# Reshaping a helical binder for a MarR family regulator

The surface our binder covers is mostly helical, with nonpolar patches set among arginines and threonines. It belongs to a DNA-binding transcriptional regulator of the MarR family from Actinomycetes, and our 68-residue minibinder lays two helices across it.

Target sequence: MRTETDIATARRIRTGVAAYSERIRAERAGLLTLTQTAVLGQVYRHGAMTPGEIADRLRAKPQTLTRVLAALEERALISRTPDPADGRQALVTITDAGRATLRDEMHPRDVFGAALIAQELTEEERDLLTIAARLLERLAAAGDPPVRAEP

Starting binder: MREELFEFFDRLDERFWGLAVDLEERRDGDDDEEAEEEYERYAELYWEAMSAMFDQIDEEERRRRRRR

All structures and binding effects here are computed rather than measured, and may be mistaken. Each candidate adds mutations to the working design, our best binder so far, and is compared with it.

## Around the target's Leu34

We begin in helix 2 with Y39F and A43V, and the candidate ranks lower. Binder Tyr39 hydrogen-bonds to the backbone of target Leu34, which phenylalanine, lacking the hydroxyl, cannot do. Valine at 43 only grazes that leucine, where alanine sat against it. Either could be responsible.

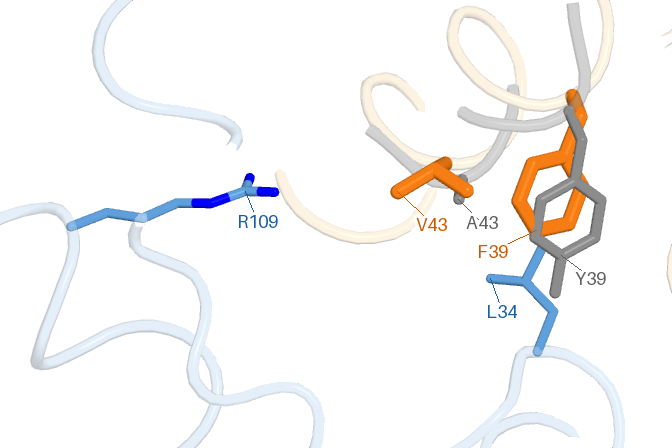
Y39F and A43V near target Leu34 and Arg109, with the old binder overlaid on the new pose, old side chains gray, new ones orange and target residues blue. Only one of the repeated predictions is pictured each time, with dashes for its possible hydrogen bonds; the text follows the consensus of the predictions, so the two can differ.

V21T, in helix 1, together with A43E gives a weaker modelled interaction. The new glutamate forms a salt bridge with target Arg28, but threonine loosens valine's contact with target Thr64. Binder Glu24 also loses hydrogen bonds to target Thr33 and the adjoining backbone, which may outweigh the gain.

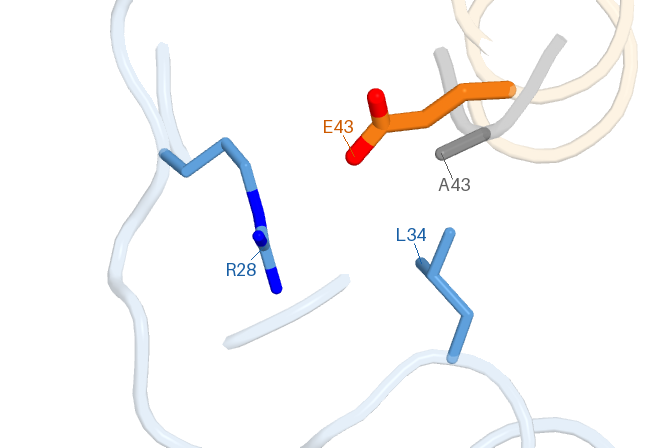
A43E with target Arg28 and Leu34, the old binder overlaid on the new pose.

W47Y, alone in helix 2, is predicted to be advantageous. Tryptophan lies against target Arg28, Glu105 and Met106. Tyrosine keeps the latter two, reaches Leu34 and Thr37, and hydrogen-bonds to Thr37 and the Leu32 backbone. A smaller ring with a polar tip seems to suit this partly polar site. This becomes the working design.

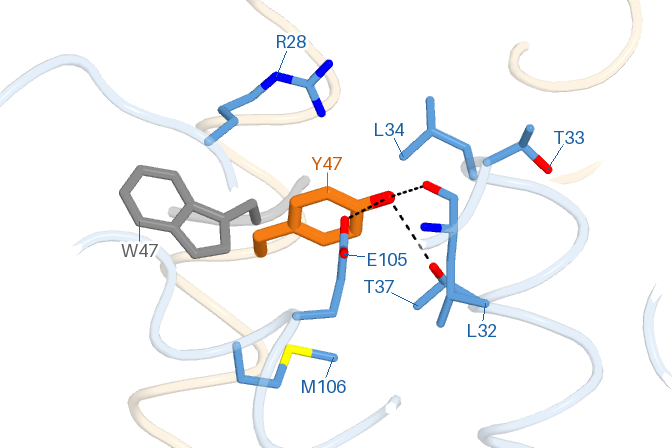
W47Y among target Arg28, Leu32, Leu34, Thr37, Glu105 and Met106.

Next come D13Y, E40I and Y47F, and the candidate ranks far lower. It has no reliable placement on the target, so we can only consider what is removed: binder Asp13's links to target Gln42 and Arg45, Glu40's salt bridge to Arg28, and Tyr47's hydroxyl. We cannot apportion the blame.

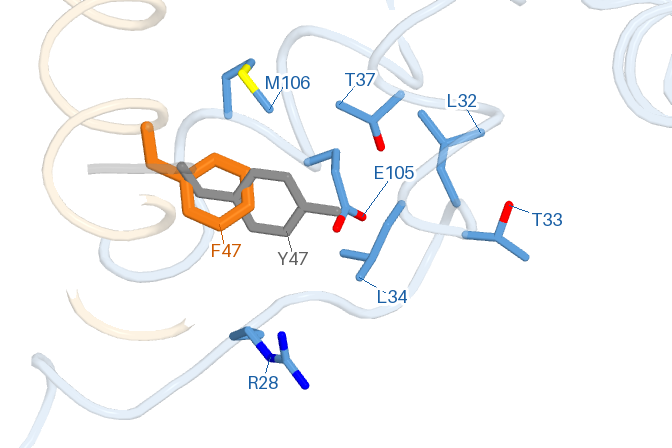
Y47F with target Leu32, Leu34, Thr37, Glu105 and Met106.

## Along the two binder helices

With D10S, in helix 1, we expect a weaker binder. Aspartate forms salt bridges with target Arg45 and Arg57 and hydrogen bonds with Gln42 and His46. Serine, short and neutral, merely brushes His46 and Arg57, suggesting that this basic patch favors a negative charge.

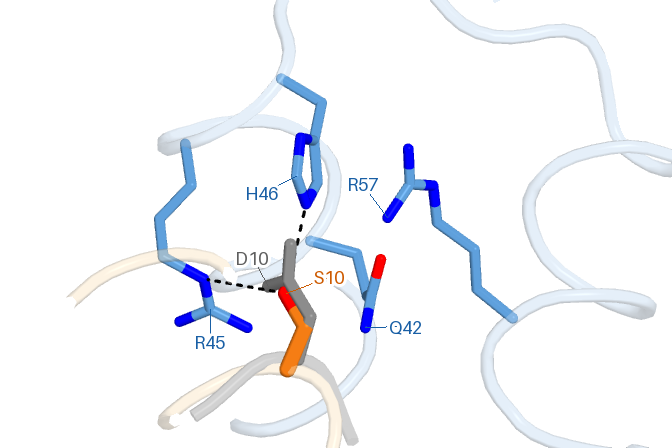
D10S beside target Gln42, Arg45, His46 and Arg57, the old binder overlaid on the new pose.

F54M and E60Y, both in helix 2, rank lower. Binder Phe54 rests against target Tyr44, Leu102 and Met106, whereas this methionine makes only glancing contact. Position 60 stays off the target with either residue. Looser packing in this combination is a plausible cause.

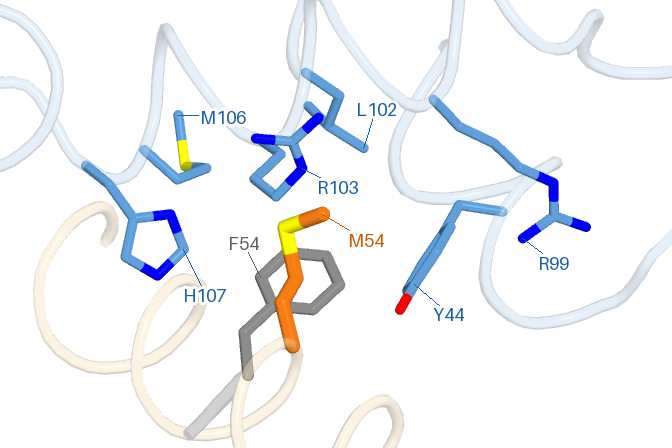
F54M near target Tyr44, Leu102, Met106 and His107.

In helix 1, D10E with W17E is predicted to be severely damaging. The model cannot settle on a binding arrangement. Position 10 keeps its charge, but Trp17 gives up a broad bed of target Thr35, Ala38, Val39, Leu58 and Ala60. Putting a charge on that largely nonpolar surface is probably costly, although we never see it alone.

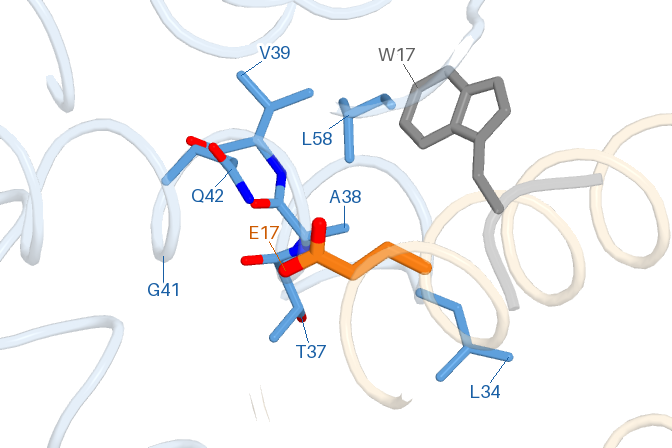
W17E near target Ala38, Val39 and Leu58, the variant overlaid on the earlier design's pose.

For M50E and S51L, in helix 2, the ranking falls sharply. Again the binder's position is uncertain. Both original residues touch target Met106, and serine hydrogen-bonds to its backbone. Adding charge at one site and bulk at the other may spoil that fit.

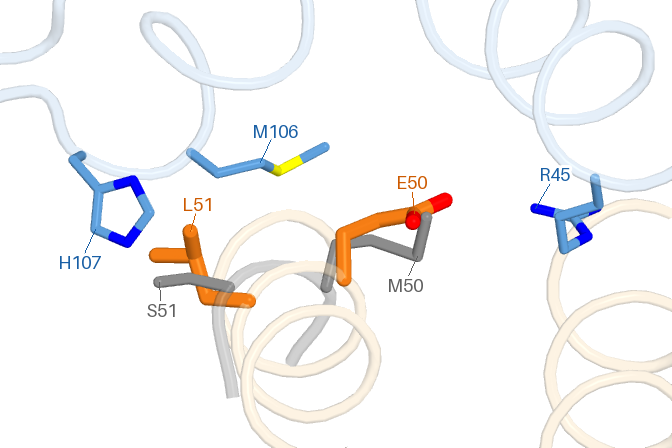
M50E and S51L near target Arg45, Met106 and His107, the variant overlaid on the earlier design's pose.

The modelled interaction gets weaker with E24D and F54L, one in each helix. Aspartate preserves glutamate's hydrogen bonds to target Thr33, Thr35 and the nearby backbone. Leucine retains Met106 but loses phenylalanine's contact with Tyr44 and Leu102, making position 54 the likelier culprit.

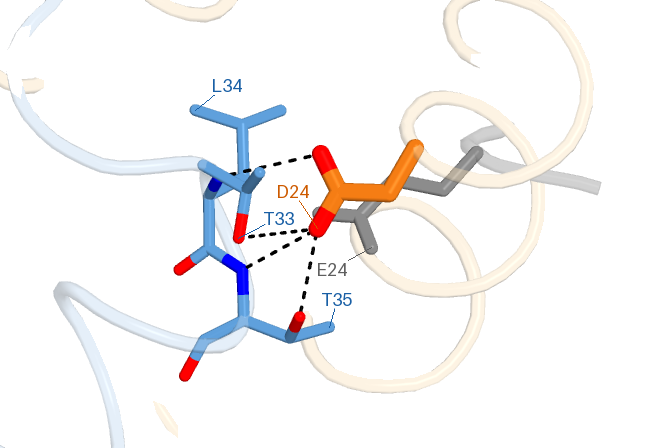
E24D with target Thr33, Leu34 and Thr35.

## Around the target's Tyr44 and Arg59

M53Y with F54M, in helix 2, is expected to make a stronger binder. Binder Met53 has no lasting target contact, but tyrosine lays its ring against target Tyr44 and Arg45. Met54 now meets Tyr44, Leu102, Arg103 and Met106. The gain comes even as binder Asp10 loses its bonds to Gln42, Arg45 and His46. Since F54M ranks lower with its earlier partner, Tyr53 may supply the benefit or help seat the methionine. We carry both forward.

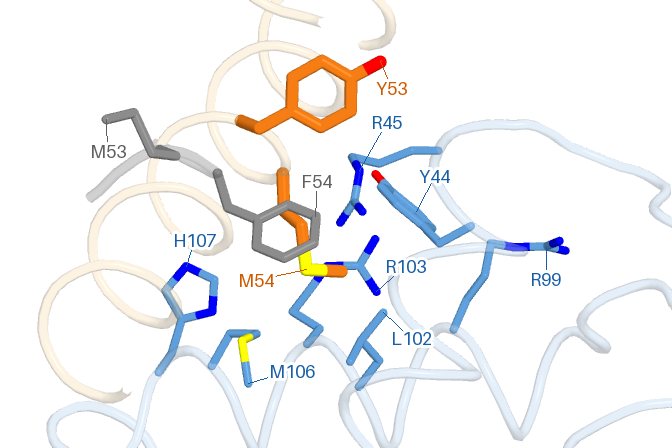
M53Y and F54M with target Tyr44, Arg45, Leu102, Arg103 and Met106.

The candidate with E14D, A43V and E44D ranks higher. In helix 1, the shorter Asp14 keeps the salt bridge to target Arg59 and adds contact with Leu58. In helix 2, Val43 reaches target Arg28 and Leu34, which alanine by now does not, while binder position 44 remains out of contact. Given its earlier showing, valine's value may depend on context. All three join the working design.

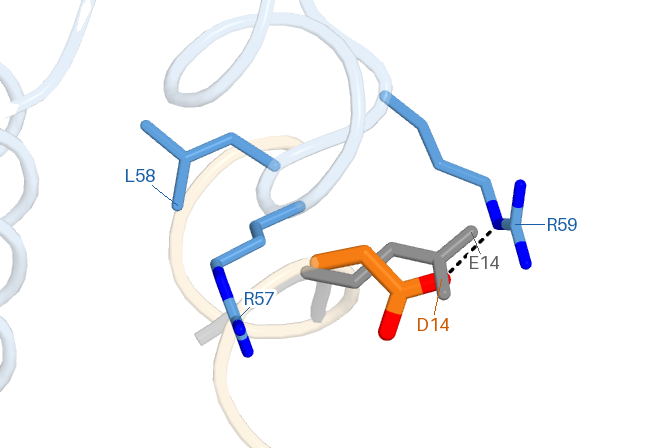
E14D beside target Arg57, Leu58 and Arg59.

## Along the face of helix 2

M50L and D55R make the modelled interaction much weaker. Binder Met50 spans target Gly41, Tyr44, Arg45 and Met106; branched leucine picks up Leu102 but loses Tyr44. Asp55 hydrogen-bonds to target His107, a contact arginine fails to replace. Both losses could matter.

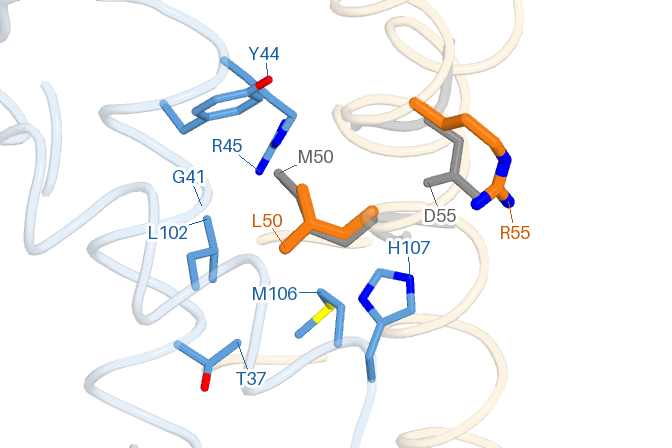
M50L and D55R with target Gly41, Tyr44, Arg45, Leu102, Met106 and His107.

Y39W is predicted to be tolerated, ranking about the same. By this stage binder Tyr39 no longer holds on to the target, and neither does tryptophan, which probably explains the indifference. We keep tyrosine.

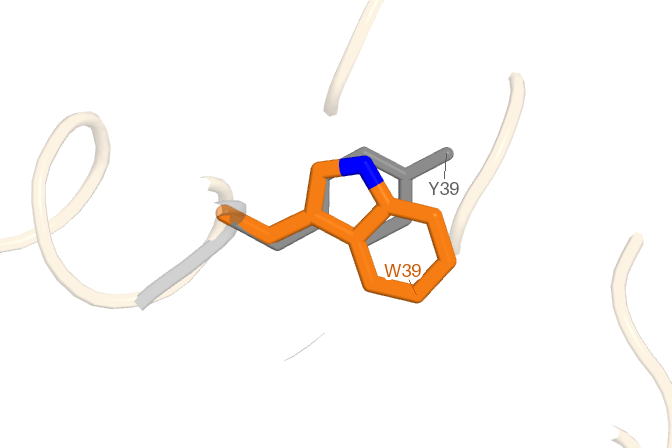
Y39W, with no target residue close enough to draw.

Pairing M50L with D58E, we get a far lower ranking. Glutamate maintains aspartate's salt bridge to target Arg103, while leucine loses Gly41 and Tyr44. Both M50L candidates fare badly, suggesting that methionine's long, flexible chain fits better, though neither isolates the mutation.

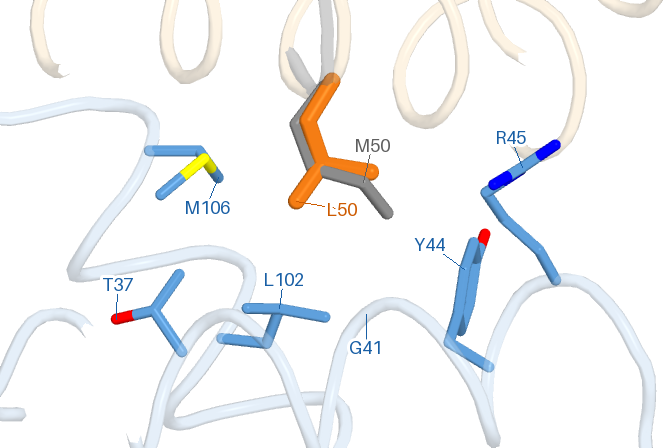
M50L among target Gly41, Tyr44, Arg45, Leu102 and Met106.

## The acidic residues of helix 1

D10S with D13L is expected to weaken binding. Binder Asp10's salt bridge to target Arg57 disappears, as do Asp13's bonds to Gln42 and Arg45. What remains is a backbone hydrogen bond from serine and nonpolar contact from leucine, both with Arg45. Binder Asp14 takes over the abandoned partners but loses its packing against Leu58 and Arg59, apparently an incomplete rescue.

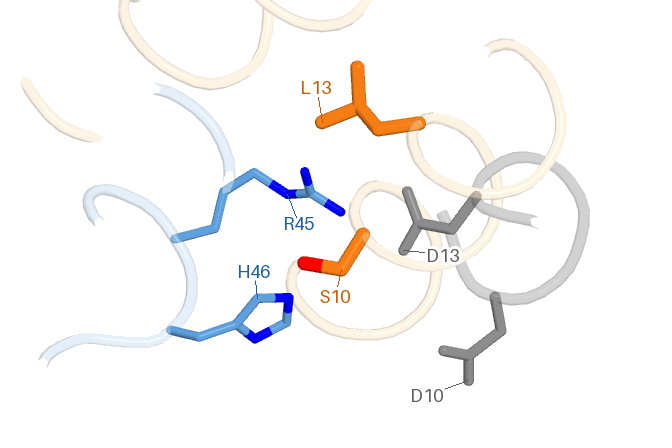
D10S and D13L near target Arg45 and His46, the old binder overlaid on the new pose.

F16L and E24A are predicted to be highly damaging. Leucine keeps phenylalanine's contacts with target Leu34 and Ala38 and adds Thr37. Alanine, however, cannot replace Glu24's hydrogen bonds to Thr33, Thr35 and the Leu34 and Thr35 backbone. Losing that anchor is the more probable explanation.

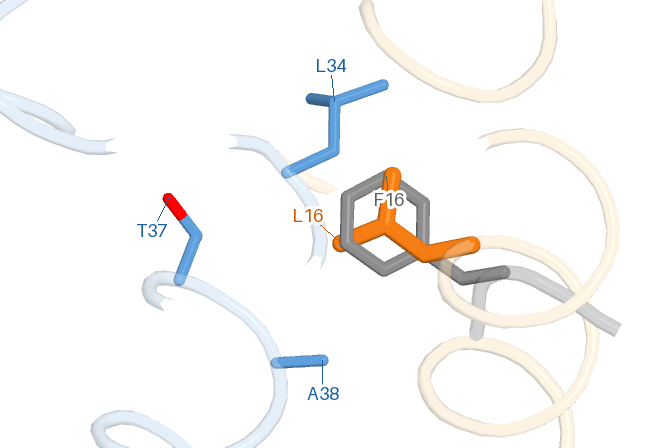
F16L with target Leu34, Thr37 and Ala38.

## What this surface asks of a binder

The best design carries E14D, A43V, E44D, W47Y, M53Y and F54M. It ranks far higher than the start, and its interface is confidently predicted.

Final binder: MREELFEFFDRLDDRFWGLAVDLEERRDGDDDEEAEEEYERYVDLYYEAMSAYMDQIDEEERRRRRRR

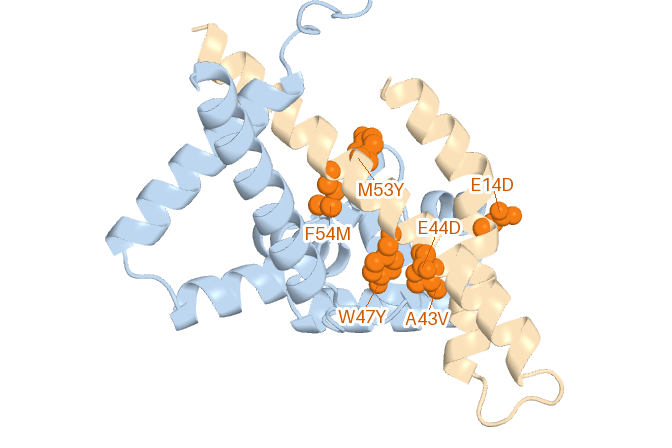
The final complex, target pale blue and binder pale orange, with side chains that differ from the start as orange spheres.

On helix 1, the predictions favor aspartates at 10, 13 and 14, facing the target's Arg57, Arg45 and Arg59. They also favor tryptophan at 17, over Val39 and Leu58, and a carboxylate at 24 to bond with Thr33 and Thr35.

On helix 2, they favor tyrosine at 47, the only gain traced to a single mutation. Met50, Tyr53 and Met54 together cover the target's Tyr44 to Met106 patch, with small Ser51 alongside and aspartates at 55 and 58 meeting His107 and Arg103.

Remembering that most mutations come in groups, the predictions argue against removing the acids at 10, 13, 24 and 55, placing charge at 17 or 50, and substituting leucine at 50, 51 or 54.